# Reading a fimbrial surface, one mutation at a time

Some protein surfaces offer a binder one obvious greasy pocket. This one offers a patchwork: oily side chains, charges of both signs, and a glycine-rich loop with almost no side chains to hold. A good binder has to satisfy all three at once.

The target is the CS1 type fimbrial major subunit, the main building block of hair-like fibres that some diarrhoea-causing *E. coli* use to attach to the gut. The binder is a nanobody, a single antibody domain that makes contact mostly through three loops, CDR1 to CDR3. Everything here is computed, not measured: structures and shifts in binding alike come from a structure prediction model's own rating of each variant's interface.

Target sequence: MPTEAFYVQPIGGDNWISTPQKLAYNPYTKKLDKLSKQMEAKSTIGSITGYLTNPAVMASGSDNIALSVKLGGVALSTTSTEVIKADDAKTGKLLELEVIPADAPVNGYAPGSYQGVVSMIFESEAP

Starting nanobody: EVQLQASGGGLVQPGGSLRLSCAASGIILSEYNNSWYRQAPGKQREVVATIHRNGDTFYQDSVEGRFTISRDMAKNTVYLQMNSLKPEDTAVYFCNAVRRDGRLENYWGQGTQVTVSS

Folding the sequences together gives this model.
Amino acid sequence: MPTEAFYVQPIGGDNWISTPQKLAYNPYTKKLDKLSKQMEAKSTIGSITGYLTNPAVMASGSDNIALSVKLGGVALSTTSTEVIKADDAKTGKLLELEVIPADAPVNGYAPGSYQGVVSMIFESEAP
Amino acid sequence: EVQLQASGGGLVQPGGSLRLSCAASGIILSEYNNSWYRQAPGKQREVVATIHRNGDTFYQDSVEGRFTISRDMAKNTVYLQMNSLKPEDTAVYFCNAVRRDGRLENYWGQGTQVTVSS
């Protein structure tokens, strides 16, 4: 019997998880860039589900910029959701992780230094 | 002294095939995870296929079923067989070898151009 495997991780050689990531601001478009990273995911156990431990935001004092978090096009929230079906998880997939800041309101982003933490949990469970 | 030499690119019609090769010197490729990346003009470099040390393979959705990554241990070479090529596959293709063995070793080859057009 093959050894059980379950992981969701950055593609090898990309050690970005251990460093702060910066979302650049473009003053011409007045938008923040998204974070886009390549991930690999596999499970011989079953499907892979994911959720956020807290709503994803960046904050500067009382000002917040919401962050949308997607893995392989699937939006993550504080509610667990299936990211990869069991058949696909068994073979493994390369997936894009996106962290997408909300657009500025009509008057633009409030000035400040915005920081936040995106904390994701992934689980795999036999059907 | 580590070198990865990518070759096999070219101009091909839609529906055609190419095989890319990445020959390595200074390392033994089978001790690394090997990947092919591509970069189209104005876009970020993206991974299209990976083969792990243990032989597991992973593919981007857009190429799965059309591309096959493999390696020849005797020739210390990793391949990307690209079938049913589409115009959106047009890019510079790069090979990569990665290992974390106490520290990160991360090697890149020079790119080889693949152009798919009528």

Residues are numbered sequentially along each chain, not by an antibody scheme. On the target, Tyr7, Ile11 and Leu94 supply oily surface, Glu40 is acidic, Lys42 and Lys93 are basic, and Gly12 and Gly13 form the bare stretch. The starting design has no clearly predicted placement on this surface, so early comparisons have few contacts to lean on.

## Phe58Gln

Q: Position 58 lies at the end of the binder's CDR2. What happens when its aromatic ring is exchanged for a polar amide in Phe58Gln?

A: Computed binding goes down, and the starting design remains the best design so far. Glutamine gives up the ring's oily surface, which may matter here. Neither version settles into a clear pose, so no contact can confirm that.

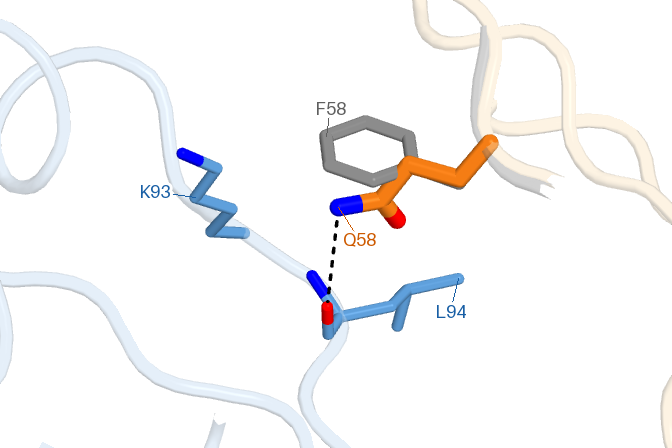
Phe58Gln with target residues Lys93 and Leu94; the old side chain is gray, the new one orange and the target blue. These views use one predicted model apiece and draw its polar contacts as dashes; only those that persist from model to model count as bonds in the text.

## His52Tyr

Q: His52 sits in the middle of CDR2. Does the larger, aromatic tyrosine of His52Tyr serve better?

A: The model predicts a loss, so His52 stays. Tyrosine adds bulk and a hydroxyl group, but with the binder's placement unresolved before and after, the contacts do not say why it falls short.

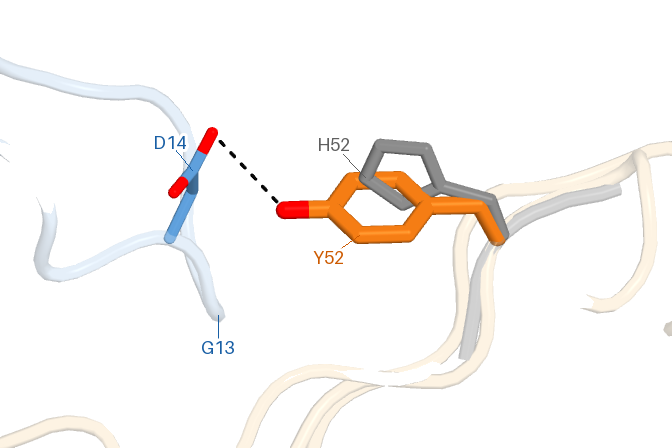
Close-up of His52Tyr with target residues Gly13 and Asp14.

## Val98Ala/Arg100Tyr

Q: Two CDR3 residues change together in Val98Ala/Arg100Tyr. One mutation trims an oily side chain, and the other replaces a positive charge with an aromatic ring. How does the pair fare?

A: Predicted affinity decreases, and the starting design is kept. The pair removes both greasy surface and a charge, either of which could be costly. The two were not separated, and no dependable contacts exist to divide the blame.

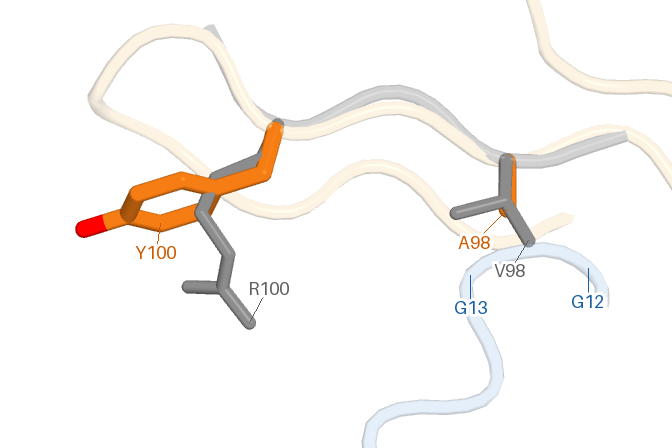
Close-up of Val98Ala/Arg100Tyr with target residues Gly12 and Gly13.

## Asn106Tyr

Q: Asn106, also in CDR3, is a small polar residue. Can Asn106Tyr gain something from a large ring?

A: This candidate is predicted to bind less well than the starting design, which carries on unchanged. A bulkier side chain needs room, and there may be too little of it here, though the uncertain pose leaves that open.

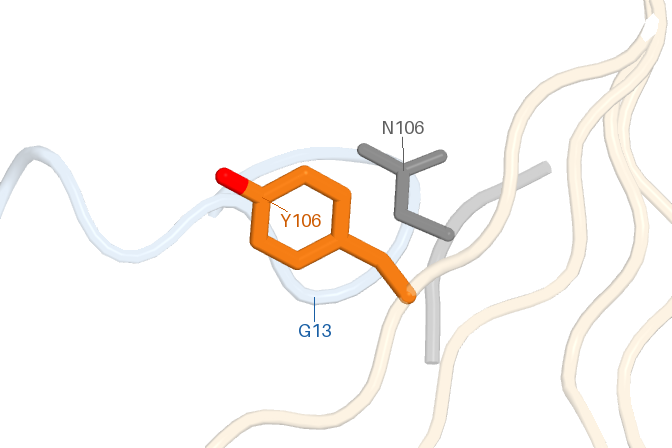
Close-up of Asn106Tyr with target residue Gly13.

## Asp56Glu

Q: Asp56Glu keeps the negative charge in CDR2 and lengthens the side chain by one carbon. Is that extra reach useful?

A: No gain appears: computed binding drops, and Asp56 is retained. Since the charge is the same, length is the plain difference between the two. Without a settled pose, what that length disturbs cannot be seen.

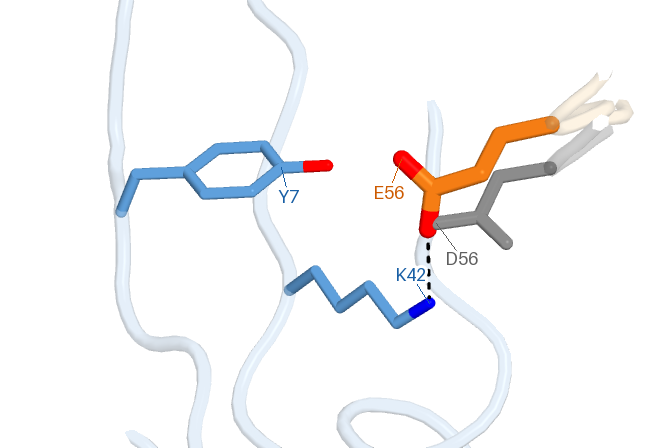
Close-up of Asp56Glu with target residues Tyr7 and Lys42.

## Thr50Ile/His52Tyr

Q: Thr50 opens CDR2, two residues before His52. Does Thr50Ile/His52Tyr, which makes this stretch oilier, improve the binder?

A: The result is a predicted loss, and the starting design still leads. His52Tyr also lost when tried alone, so Thr50Ile does not rescue it. Whether the isoleucine does harm of its own is unknown, and the contacts are again unresolved.

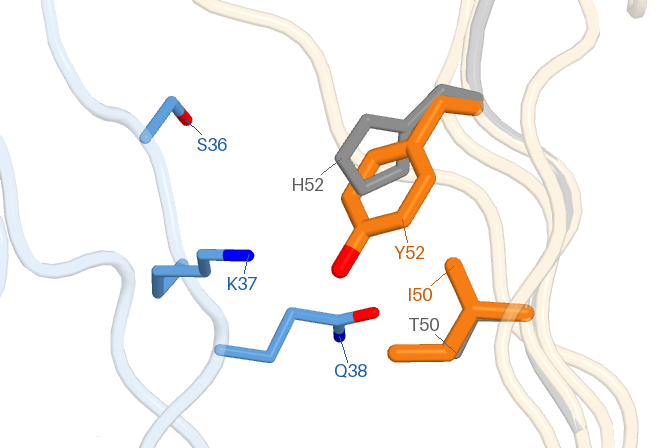
Close-up of Thr50Ile/His52Tyr with target residues Ser36, Lys37 and Gln38.

## Phe58Tyr

Q: Phe58Tyr keeps the aromatic ring and adds only a hydroxyl group. Is that small change tolerated?

A: Predicted affinity decreases here too, so Phe58 remains. The added hydroxyl is polar and may be poorly placed at this position, but no reliable contact shows where it ends up.

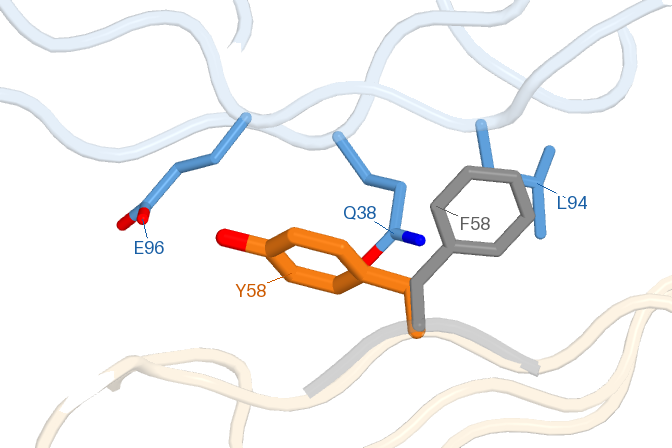
Close-up of Phe58Tyr with target residues Gln38, Leu94 and Glu96.

## Ser30Gly/Ser35Phe

Q: Attention moves to CDR1, where Ser30Gly removes a side chain and Ser35Phe adds a large ring. What does the pair do?

A: Computed binding goes up, and this candidate becomes the best design so far. Phe35 now packs against the target's Gly12, while Gly30 makes no steady contact. A flat ring can lie against a bare glycine, which may help, but the mutations came together and neither can claim the gain. The pose is now clear enough to read: Asp56 pairs its charge with Lys42, and Phe58 touches Tyr7, Glu40, Lys42, Gly92, Lys93 and Leu94.

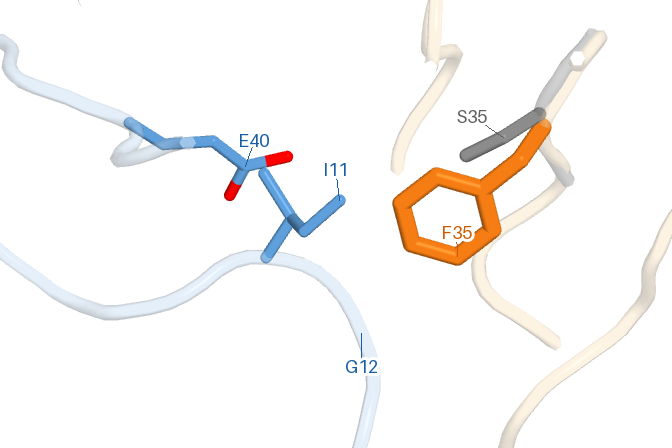
Close-up of Ser35Phe with target residues Ile11, Gly12 and Glu40.

## Asp56Lys/Phe58Leu

Q: Asp56Lys reverses a charge in CDR2, and Phe58Leu swaps a ring for a smaller oily side chain. Can the new best design absorb both?

A: It cannot, according to the model: there is a large predicted loss, and the pair is dropped. The salt bridge from Asp56 to Lys42 and the broad packing of Phe58 both vanish as the clear pose dissolves. A lysine facing the target's Lys42 would repel it, a likely contributor, though the pair alone does not prove it.

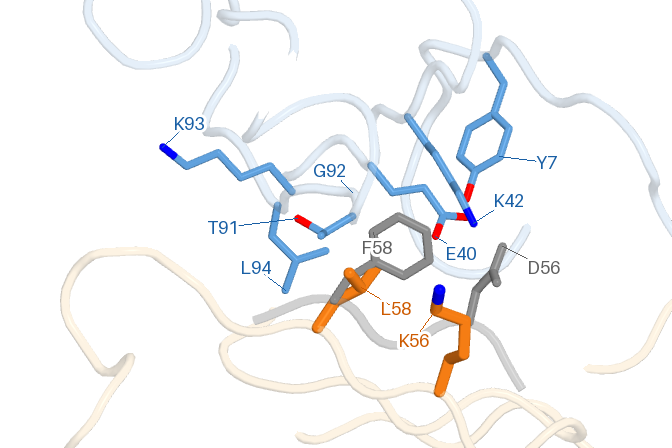
Close-up of Asp56Lys/Phe58Leu with target residues Tyr7, Glu40, Lys42, Thr91, Gly92, Lys93 and Leu94.

## Phe35Val/Phe58Met

Q: Phe35Val/Phe58Met replaces two rings, one in CDR1 and one in CDR2, with slimmer oily side chains. Does the interface miss the rings?

A: Predicted affinity barely moves, and the best design so far is unchanged. Val35 shifts from Gly12 to Ile11, while Met58 keeps Tyr7, Gly92, Lys93 and Leu94 but leaves Glu40 and Lys42. Elsewhere, Asn106 gains Gly13, but Tyr37 loses Ile11 and Glu64 loses its salt bridge to Lys93. These exchanges may roughly cancel.

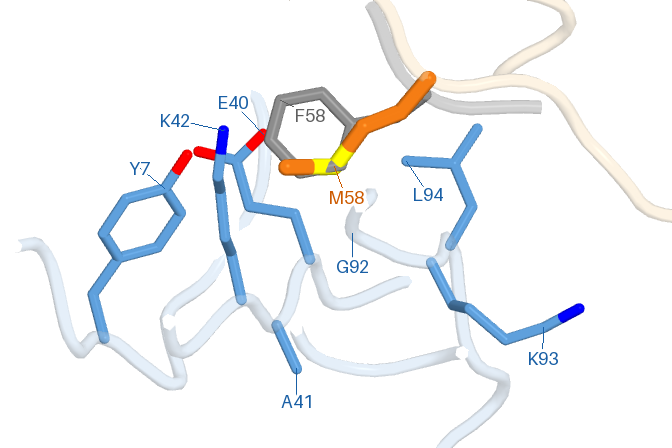
Close-up of Phe58Met with target residues Tyr7, Glu40, Ala41, Lys42, Gly92, Lys93 and Leu94.

## Phe58Leu

Q: What does Phe58Leu do by itself, with Asp56 left in place?

A: There is a large predicted gain, and Leu58 joins the best design so far. Leucine gives up Tyr7 and Lys42 but stays packed on Glu40, Gly92, Lys93 and Leu94. Next to it, the backbone of Tyr59 now hydrogen-bonds with the backbone of Leu94. A smaller side chain may allow that closer approach, even though Tyr37, Val47 and His52 each lose a packing contact. The result also casts suspicion on Asp56Lys for the earlier pair's collapse.

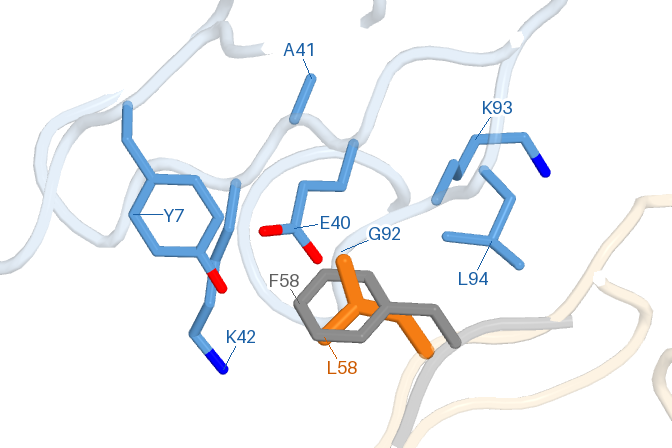
Close-up of Phe58Leu with target residues Tyr7, Glu40, Ala41, Lys42, Gly92, Lys93 and Leu94.

## Phe35His/Asn106Tyr

Q: In the improved design, Phe35 packs on Ile11 and Gly12, and Asn106 only grazes Gly13. What follows from Phe35His/Asn106Tyr?

A: Computed binding falls sharply, and both mutations are discarded. His35 keeps only a faint touch on Ile11 and Gly12, and Asp56 loses its packing on Lys42. Tyr106 does pack on Gly13, and Val47 gains Gln38. Those contacts do not readily explain so large a drop, nor does the pair show which mutation is responsible.

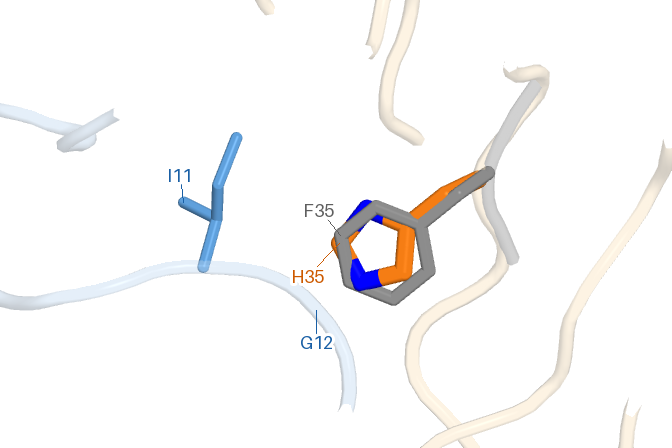
Close-up of Phe35His with target residues Ile11 and Gly12.

## His52Asn/Leu58Val

Q: His52 now packs on Tyr7 and hydrogen-bonds to Glu40. Can shorter side chains do the same work in His52Asn/Leu58Val?

A: The model says no, with a large predicted loss, and the best design so far stands. The contacts of both residues disappear along with the clear pose. Asparagine and valine are each smaller than what they replace, so lost reach is a reasonable inference, shared between them.

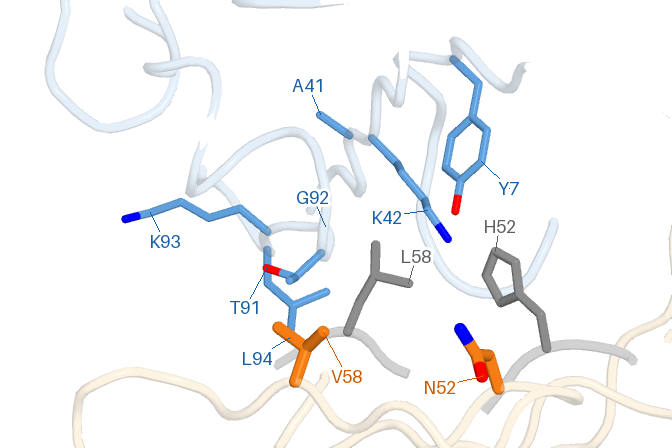
Close-up of His52Asn/Leu58Val with target residues Tyr7, Ala41, Lys42, Thr91, Gly92, Lys93 and Leu94.

## Phe35Asn/His52Trp

Q: Phe35Asn/His52Trp puts a small amide in CDR1 and a very large ring in CDR2. Is this a better division of labour?

A: Predicted affinity decreases greatly, and neither mutation is kept. The packing of Phe35 on Ile11 and Gly12 is gone, as are His52's contacts with Tyr7 and Glu40. Tryptophan is much bulkier than histidine and may not fit the same space, but the pair leaves the blame undivided.

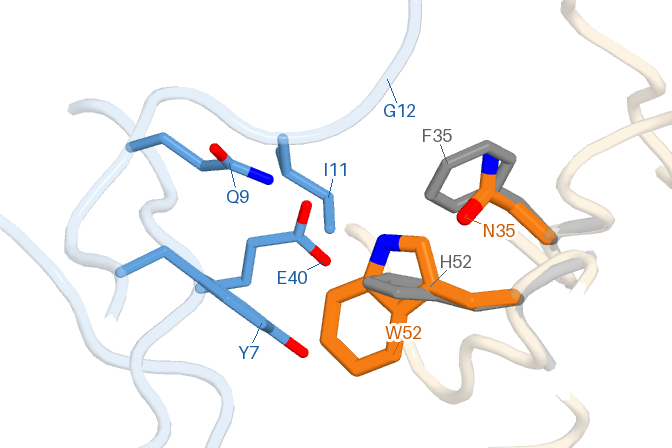
Close-up of Phe35Asn/His52Trp with target residues Tyr7, Gln9, Ile11, Gly12 and Glu40.

## Asp56Tyr/Leu58Ile

Q: Asp56Tyr/Leu58Ile trades a charge for a ring and leucine for its branched isomer. Can new hydrogen bonds replace a salt bridge?

A: Not in this pairing: computed binding goes down, and the best design so far holds. Tyr56 hydrogen-bonds to Tyr7 and Glu40 and still packs on Lys42, but it has no negative charge to offer that lysine. Ile58 keeps every contact of Leu58, yet His52 loses Tyr7 and the backbone pairing of Tyr59 with Leu94 breaks. Losing the salt bridge is a plausible cost.

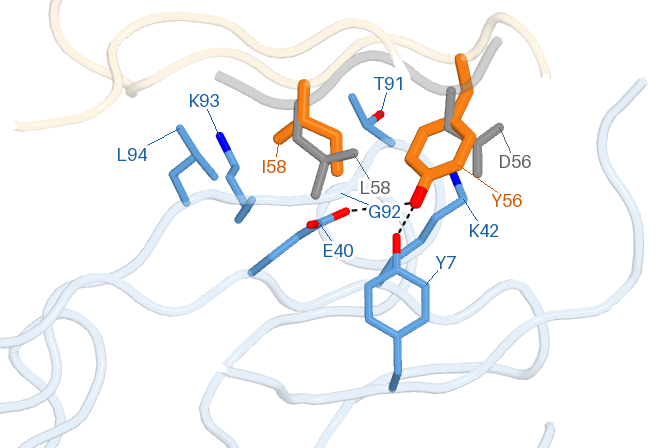
Close-up of Asp56Tyr/Leu58Ile with target residues Tyr7, Glu40, Lys42, Thr91, Gly92, Lys93 and Leu94.

## Phe35Ser

Q: Phe35Ser returns position 35 to the small residue the starting design had. Is the ring still needed?

A: Apparently not, as the model predicts a gain and Ser35 is carried forward. Serine only brushes Ile11, but Thr50 now packs on Ile11 and Leu94, and Val47 packs on Gln38. The smaller side chain may make room for these neighbours. The price is Asp56's packing on Lys42, though not its salt bridge, and Leu58's contact with Glu40.

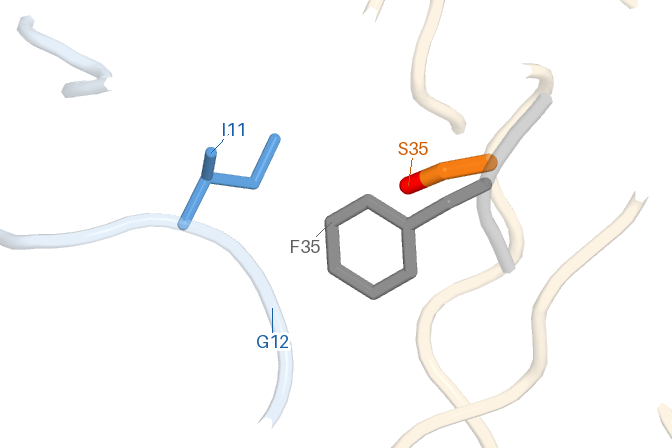
Close-up of Phe35Ser with target residues Ile11 and Gly12.

## The final design

The Phe35Ser candidate is the best overall, with a large predicted gain over the starting design and a moderately confident interface. Only Ser30Gly and Phe58Leu separate the two sequences.

Final nanobody: EVQLQASGGGLVQPGGSLRLSCAASGIILGEYNNSWYRQAPGKQREVVATIHRNGDTLYQDSVEGRFTISRDMAKNTVYLQMNSLKPEDTAVYFCNAVRRDGRLENYWGQGTQVTVSS

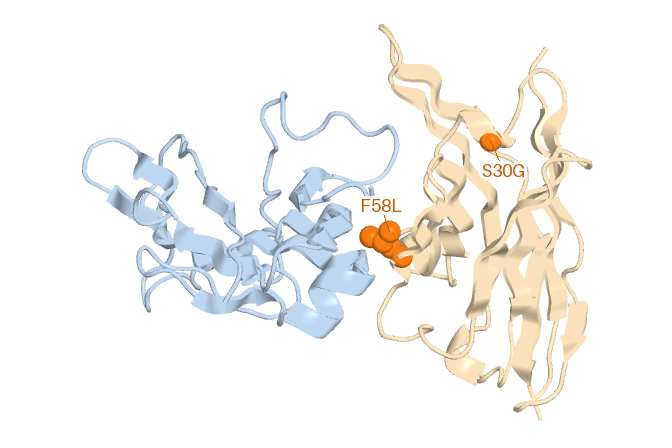
The whole final complex, with the target pale blue, the binder pale orange and the side chains that differ from the start shown as orange spheres.

## What this target wants from a binder

The predictions favor a CDR2 that mixes oily and charged side chains. Position 58 wants a compact greasy residue against Gly92, Lys93 and Leu94. Leucine is the clear favorite; glutamine and tyrosine lose, while valine and isoleucine were tried only in losing pairs. Position 56 favors aspartate, which forms a salt bridge with Lys42. Lysine there is best avoided, and even glutamate lost, though before the pose was clear. At position 52, histidine packs on Tyr7 and hydrogen-bonds to Glu40, and no replacement tried there helped.

Around this core, Thr50 packs on Ile11 and Leu94, as does Val47, whose backbone also hydrogen-bonds to Gln38. Tyr59 pairs with Leu94 through backbone alone, and Asp61 forms a salt bridge with Lys93.

The glycine loop is met by CDR3. Val98 and Leu104 pack on it, and Arg100's side chain hydrogen-bonds to the backbone of Gly12. Changing Val98 and Arg100 together lost, as did both candidates with tyrosine at 106, one of them a pair. In CDR1, a small serine at 35 is preferred to phenylalanine once Leu58 is in place. Ser30Gly was never tested alone, so its share remains open.

The broad lesson is to match charge with opposite charge, keep oily side chains compact, and be wary of adding bulk. Whether the final design truly binds is a question only experiment can answer.